The starting design is a 112-residue nanobody that sits against a sheet of strands on a 3-hydroxyacyl-CoA dehydrogenase from Microbacteriaceae.

Target: MISFPAVVDILDTDQPFTEAQSILESLTLCVLEVLAGVRDLDQVARWVSEDVYHHLMQRVVLSARARQVKGERLIRPTFTIGRTVHSEPVPGVIEGVVIVHGKARTRAVALRLERLETRWRASAINVL

Starting design: EVQLVESGGGLVQAGGSLRLSCVASGIDISKSFMAWYRQPPGNERDWVATIYKDTDLEADSVKGRFTVSRDNAKNTLYLQMNSLEPEDTATYYCWDLSRDIWGQGTLVTVSS

This is the structural model for those sequences.
Amino acid sequence: MISFPAVVDILDTDQPFTEAQSILESLTLCVLEVLAGVRDLDQVARWVSEDVYHHLMQRVVLSARARQVKGERLIRPTFTIGRTVHSEPVPGVIEGVVIVHGKARTRAVALRLERLETRWRASAINVL
Amino acid sequence: EVQLVESGGGLVQAGGSLRLSCVASGIDISKSFMAWYRQPPGNERDWVATIYKDTDLEADSVKGRFTVSRDNAKNTLYLQMNSLEPEDTATYYCWDLSRDIWGQGTLVTVSS
């Protein structure tokens, strides 16, 4: 079962690092699964801005074509979270980097989250 | 407006060293997540290193050979590259996470 966890009520700002790390790591894993072709982009759409959604869609198309050209089958990736570093530069904004160890390589995923009423929404995601 | 300008690239022999600079204007890099990425010819950009305050992270492929650092007084990010290999040949970019702004890049060519 691969679902993006419901955004817990995180109005308690006294514990931003615990909530922030969980959100950053969960969204990162979901996005990597989307790019691998094993998760529908629409499953994360409500947690990303329009600009991020558009960017991810383009990446999904490119990744799918690359797999097709190489004759690769869809394989659910195995990821391990290495380290997560984050801060709250201003109230309502979390910036972070999630280090993800995959089977063949390690990647750094950079995210910027902005608070929307009762949930967080990624306004920037850079995955390579 | 915010600008990032990389410099210090060039041609170097395998085993050699280079120091790249990224001069920032319009932002305070001491309070930003800053990163180095590289784009080998014909390939996509790969993460190299990230720095935030007192924390720095390097990709496994460059760990022990590359060191990211900064000079807050000069608002400049550095990448010290040692023991260079031909596989390190790429255009190197600096990146500001919070504004999603990239520099124009500086080319590093490592000859065998």
């Amino acid at each position: 079962m691969i679902s993006f966890p419901a955004v817990v009520d995180i109005l308690d700002t006294d514990q931003p690092f615990t909530e922030a790390q969980s959100i950053l790591e969960s969204l990162t894993l979901c996005v990597l699964e989307v790019l691998a072709g094993v998760r529908d982009l629409d499953q994360v759409a409500r947690w990303v801005s329009e600009d991020v959604y558009h960017h991810l869609m383009q990446r999904v198309v490119l990744s799918a074509r690359a797999r097709q050209v190489k004759g690769e089958r869809l394989i659910r990736p195995t990821f391990t979270i290495g380290r997560t570093v984050h801060s709250e530069p201003v109230p309502g904004v979390i910036e972070g980097v999630v280090i993800v160890h995959g089977k063949a390589r390690t990647r750094a995923v950079a995210l910027r989250l902005e608070r929307l009423e009762t949930r967080w929404r990624a306004s920037a995601i850079n995955v390579l | 407006e915010v600008q990032l300008v990389e410099s210090g690239g060039g041609l170097v022999q395998a085993g050699g060293s280079l120091r790249l600079s990224c001069v920032a204007s319009g932002i305070d890099i001491s309070k930003s997540f800053m990163a180095w990425y590289r784009q080998p010819p014909g390939n996509e950009r790969d993460w190299v290193a990230t720095i935030y305050k007192d924390t720095d992270l390097e990709a496994d492929s460059v760990k022990g050979r590359f060191t990211v650092s900064r000079d807050n007084a000069k608002n400049t990010l550095y990448l010290q590259m040692n023991s260079l290999e031909p596989e390190d040949t790429a255009t190197y970019y600096c990146w500001d996470l919070s504004r999603d702004i990239w520099g124009q890049g500086t080319l590093v060519t490592v000859s065998s």

Numbering is sequential along each chain, with no antibody scheme. All structures and effects on binding here come from prediction, not laboratory measurement.

The binder's Phe33 in CDR1, Tyr52 and Leu57 in CDR2, and Trp95 and Leu97 in CDR3 lie against the sheet. From the framework, Trp47 covers the target's Ile99 and Ala108, while Tyr37 and Arg45 meet its Leu128. Each design modifies the parent, meaning the best design so far, and all substitutions are in the binder.

## Design 1: L97Y and S98T

In CDR3, Leu97 rests on the target's Ala110, and Ser98 grazes its Glu95 and Arg112. With L97Y and S98T, the binder is predicted to bind much less tightly. No reliable binding arrangement emerges. Tyrosine may be too bulky here, though threonine could also contribute.

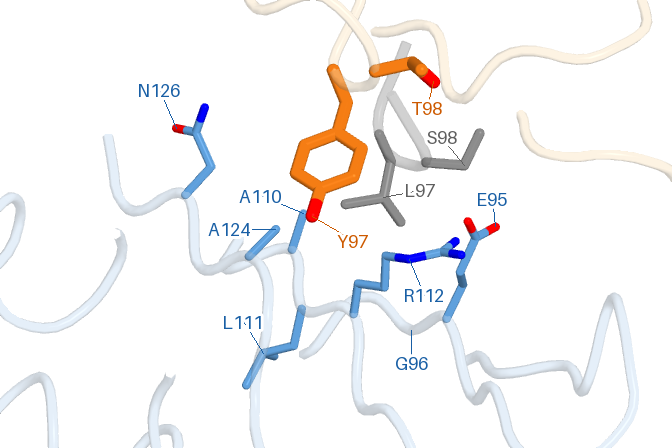
L97Y and S98T near the target's Glu95, Ala110 and Arg112, with old side chains gray, new ones orange and target residues blue. The close-ups each come from a single predicted structure, whose polar contacts are dashed; the text goes by what most predictions agree on, which may be fewer bonds.

## Design 2: T55E and R99K

Thr55 in CDR2 brushes the target's Arg83 and Val85, while Arg99 in CDR3 makes no lasting contact. With T55E and R99K, the binder likely ranks above the parent, and both are carried forward. Glu55 forms a salt bridge with Arg83, Lys99 stays uninvolved, and the binder's Leu97 gains the target's Glu95 and Leu111. Charge pairing is a plausible explanation, but neither substitution is tried alone.

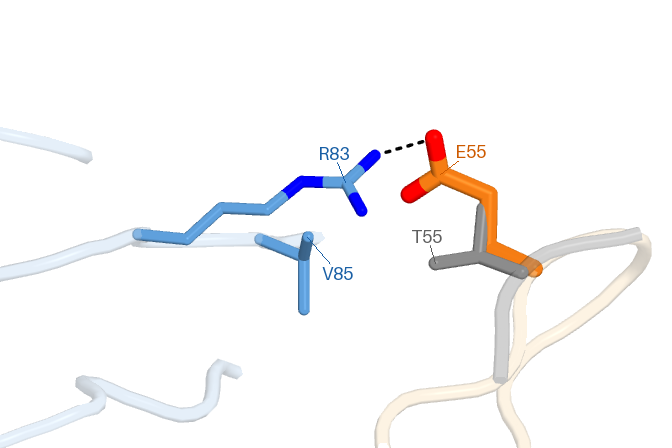
T55E beside the target's Arg83 and Val85.

## Design 3: D100Q

Asp100 in CDR3 lies against the target's Ala124. With D100Q, predicted affinity improves greatly, making this the new parent. Gln100 keeps that contact. Elsewhere, the binder's Glu55 settles on the target's Val85 and its Asp60 hydrogen-bonds to Thr106, while its Leu97 leaves Leu111. A neutral amide probably pays less than a charged carboxylate for shedding water beside alanine.

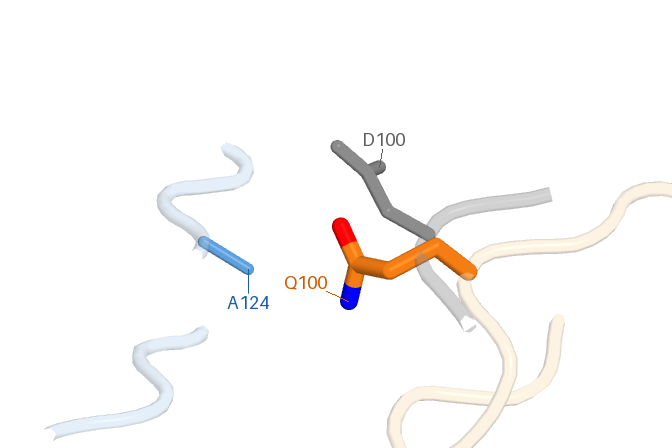
D100Q beside the target's Ala124.

## Design 4: M34I

Met34 in CDR1 has no persistent contact with the target. Carrying M34I, the binder is expected to attach far less firmly. Ile34 makes no contact either, but neighbouring Phe33 loses the target's Val85 and His86, and the binder's Arg45 loses Leu128. Its Tyr52 and Lys53 move onto Val85. Position 34 typically faces a nanobody's core, so a branched side chain may disturb the binding loops from within.

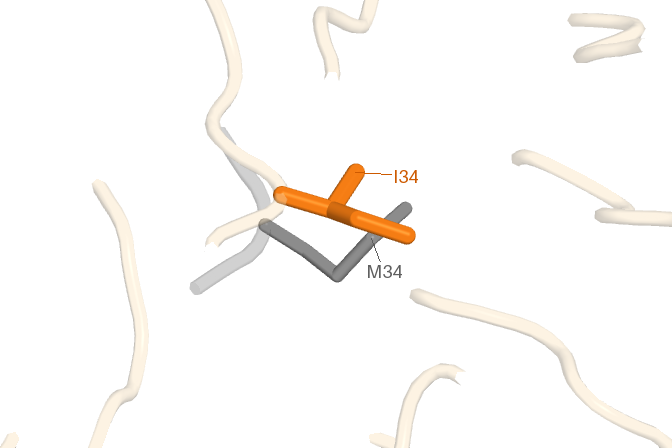
M34I, with no target residue close enough to draw.

## Design 5: Y52S and E55Q

Tyr52 leans on and hydrogen-bonds to the target's Ser87, while Glu55 pairs with Arg83 and touches Val85. With Y52S and E55Q, the binder appears in the model to bind less tightly. Ser52 makes no stable contact, and Gln55 keeps Val85 without the salt bridge. Losing the charge pair may matter, although the two effects cannot be separated.

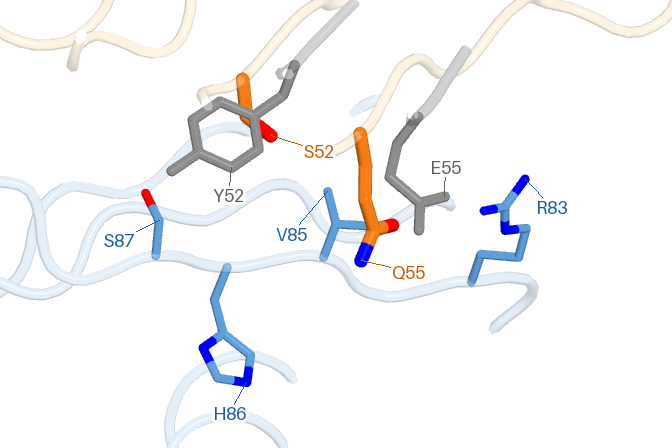
E55Q and Y52S near the target's Arg83, Val85, His86 and Ser87.

## Design 6: F33R and W95T

Phe33 spans the target's Val85, His86 and Glu95 through Val97, and Trp95 covers its Ala110 and Asn126. With F33R and W95T, the binder likely ranks far below the parent. The prediction finds no convincing placement. Exchanging broad rings for a charged chain and a small polar one probably removes much of the hydrophobic contact.

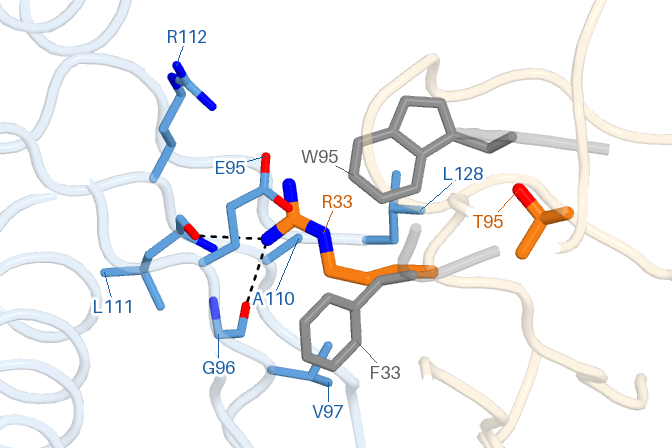
F33R and W95T near the target's Glu95, Val97, Ala110 and Leu128.

## Design 7: Q100V

Gln100 rests against the target's Ala124. With Q100V, predicted affinity worsens sharply. Val100 only skims Ala124, and a new hydrogen bond from the binder's Tyr37 to the target's Ala108 backbone does not compensate. Taken with the aspartate result, this suggests that the position needs reach as well as neutrality.

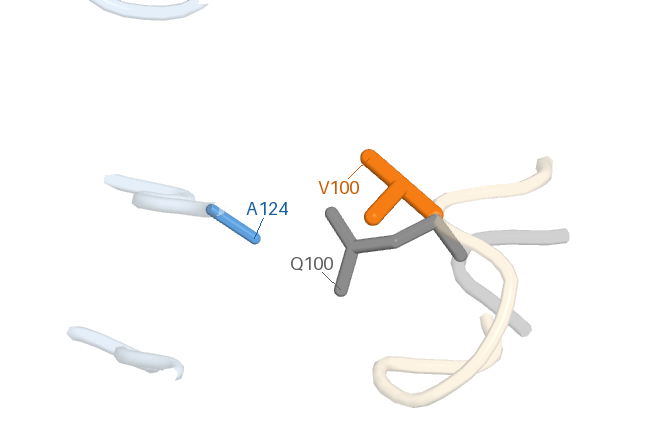
Q100V beside the target's Ala124.

## Design 8: Y52L and L57M

Tyr52 hydrogen-bonds to the target's Ser87, and Leu57 nestles among its Arg83, Val85 and Ile99. Carrying Y52L and L57M, the binder is expected to attach less firmly. Leu52 touches Val85, His86 and Ser87 without the hydrogen bond, and Met57 additionally reaches Val97. The binder's Phe33 shifts from Val85 and His86 toward Ala110. The new contacts may come at the expense of that ring's fit.

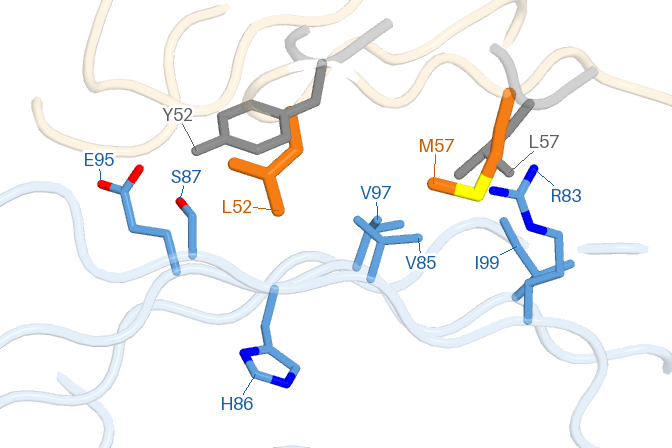
L57M and Y52L near the target's Arg83, Val85, Ser87, Val97 and Ile99.

## Design 9: Y52W and E55N

Tyr52 meets the target's Ser87, and Glu55 holds its Arg83. With Y52W and E55N, the binder is predicted to bind much less tightly. Its position on the target becomes uncertain. Asparagine cannot form the salt bridge, and tryptophan may crowd the site.

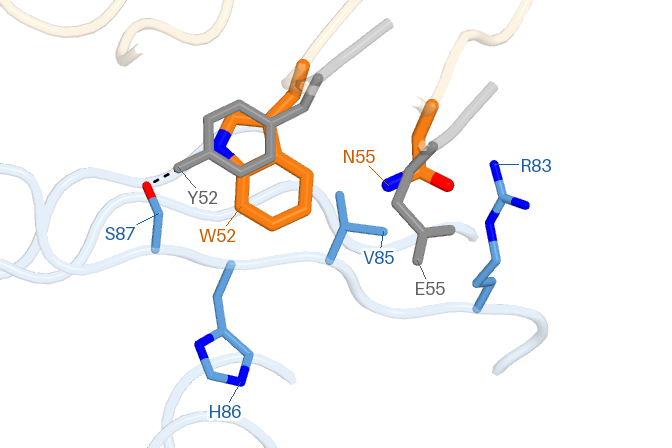
Y52W and E55N near the target's Arg83, Val85, His86 and Ser87.

## Design 10: S32T

Ser32 in CDR1 makes no sustained contact with the target. With S32T, the binder likely ranks alongside the parent, which is retained. Thr32 just reaches the target's Glu95, apparently too lightly to matter.

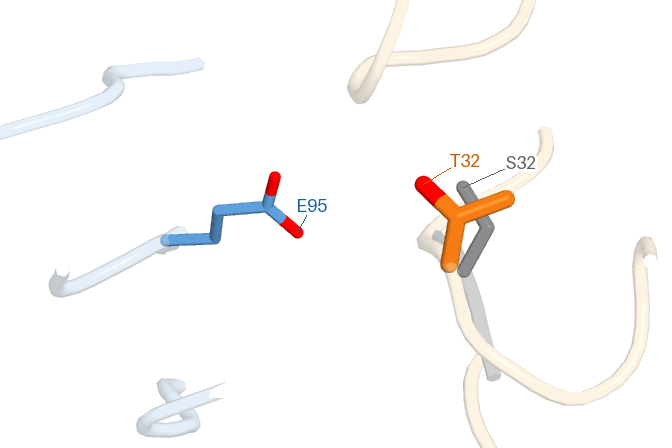
S32T beside the target's Glu95.

## Design 11: F33N and L57T

Phe33 covers the target's Val85 and Val97, and Leu57 adjoins it on Val85 and Ile99. With F33N and L57T, predicted affinity falls steeply. No dependable complex is found. Both replacements are smaller and more polar, and probably cover this nonpolar patch poorly.

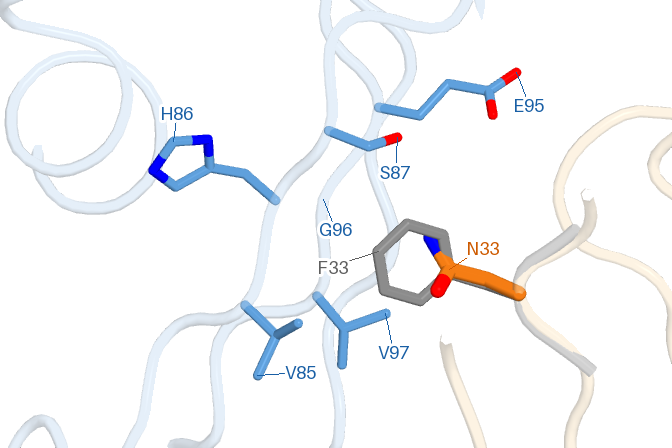
F33N laid onto the earlier design's pose, near the target's Val85, His86, Glu95 and Val97.

## Design 12: L57R

Leu57 sits against the target's Arg83, Val85 and Ile99. Carrying L57R, the binder is expected to attach far less firmly. The model cannot place it with confidence. This single substitution shows that the position matters, probably because arginine brings a positive charge onto nonpolar residues and next to Arg83.

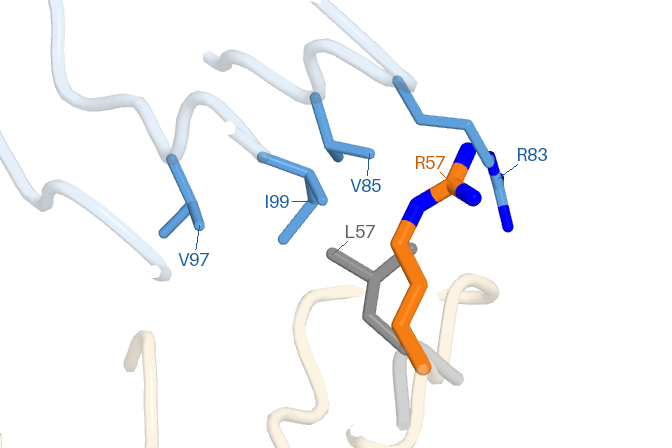
L57R laid onto the earlier design's pose, near the target's Arg83, Val85, Val97 and Ile99.

## Design 13: L57G and L97Y

Leu57 covers the target's Val85 and Ile99, while Leu97 touches its Glu95 and Ala110. With L57G and L97Y, the binder appears in the model to bind much less tightly. No trustworthy arrangement results. Glycine may leave a gap at one site while tyrosine overfills the other.

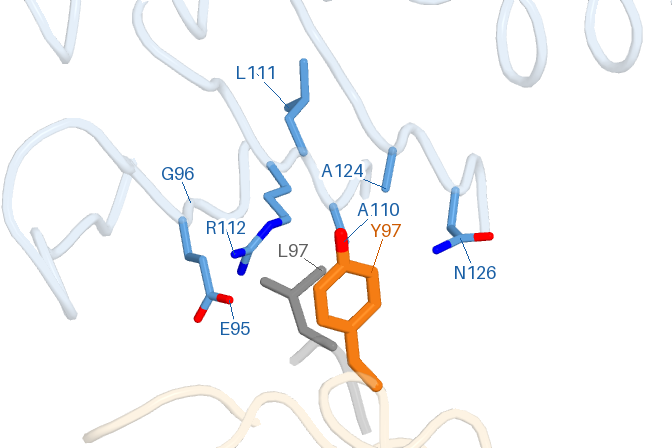
L97Y near the target's Glu95, Ala110, Leu111 and Arg112.

## Design 14: L97N

Leu97 lies across the target's Glu95 and Ala110. With L97N, the binder likely ranks far below the parent. The predicted docking is unreliable. Asparagine is only somewhat smaller than leucine but much more polar, which suggests that this site needs a nonpolar side chain.

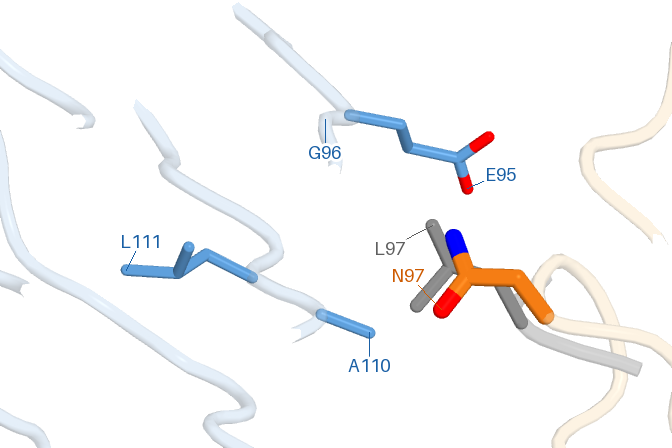
L97N near the target's Glu95, Gly96, Ala110 and Leu111.

## Design 15: E55Y and L57I

Glu55 pairs with the target's Arg83, and Leu57 fits beside it against Val85 and Ile99. With E55Y and L57I, predicted affinity drops heavily. The binder finds no well-defined seat. Tyrosine gives up the negative charge and isoleucine branches closer to the backbone, so either could be responsible.

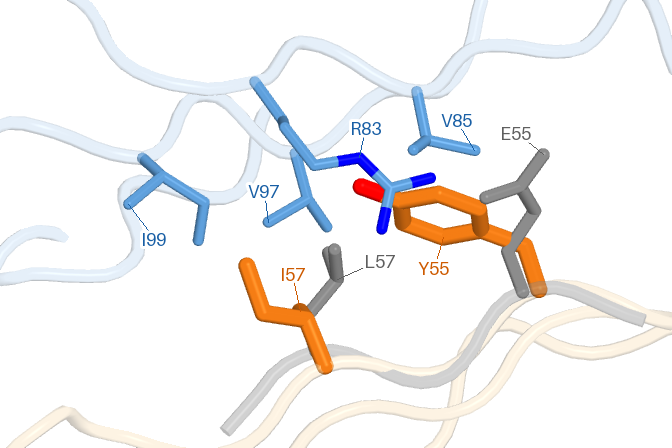
L57I and E55Y laid onto the earlier design's pose, near the target's Arg83, Val85, Val97 and Ile99.

## Design 16: S32T and Y52G

Ser32 has no regular partner, and Tyr52 hydrogen-bonds to the target's Ser87. Carrying S32T and Y52G, the binder is expected to attach more firmly, and both are kept. Gly52 makes no lasting contact, but Thr32 now hydrogen-bonds to the target's Glu95. The binder's Tyr37 gains a hydrogen bond to Asn126, while its Asp60 loses the one to Thr106. Since S32T alone changes little, removing the ring may let the binder settle differently, though Y52G is never tried alone.

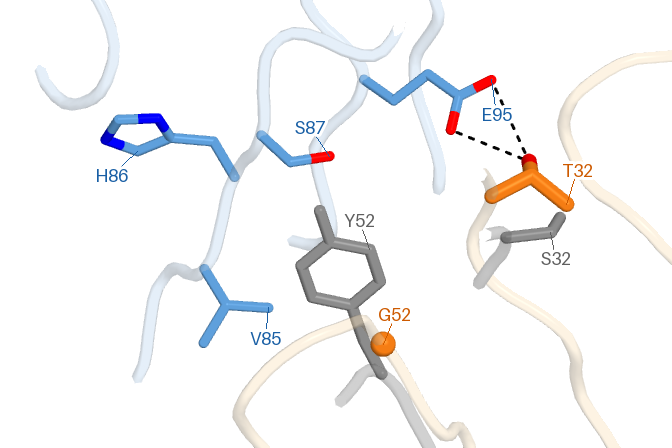
Y52G and S32T near the target's Val85, His86, Ser87 and Glu95.

## What the target wants

Design 16 is the best overall. It carries S32T, Y52G, T55E, R99K and D100Q, has a confidently modelled interface, and is predicted to bind far better than the start.

Final design: EVQLVESGGGLVQAGGSLRLSCVASGIDISKTFMAWYRQPPGNERDWVATIGKDEDLEADSVKGRFTVSRDNAKNTLYLQMNSLEPEDTATYYCWDLSKQIWGQGTLVTVSS

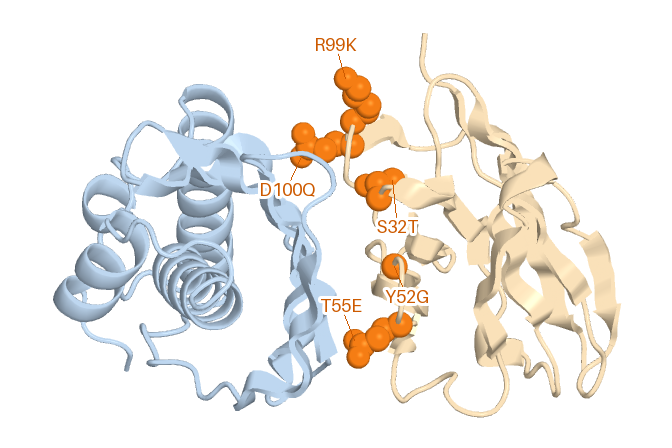
The final complex, with the target pale blue, the binder pale orange and side chains that differ from the start as orange spheres.

The predictions favor nonpolar coverage of the sheet: the binder's Leu57 on the target's Ile99, Leu97 on Ala110, and the rings of Phe33 over Val85 and Val97 and of Trp95 over Ala110 and Asn126. The evidence for the rings comes only from paired substitutions. The binder's framework adds Trp47 on Ile99 and Ala108, and Tyr37, Arg45 and Trp102 on Leu128, none of them varied.

Around this patch, the predictions favor an acidic residue at binder position 55 facing the target's Arg83, and a long, neutral glutamine at 100 against Ala124. They also favor threonine at 32, bonding to the target's Glu95, when it comes with glycine at 52, so the hydrogen bond to Ser87 appears dispensable.

They disfavor a positive charge at binder position 57, a polar side chain at 97, shrinking the aromatic rings at 33 and 95, valine at 100, and isoleucine at 34, even though that last position makes no steady contact with the target.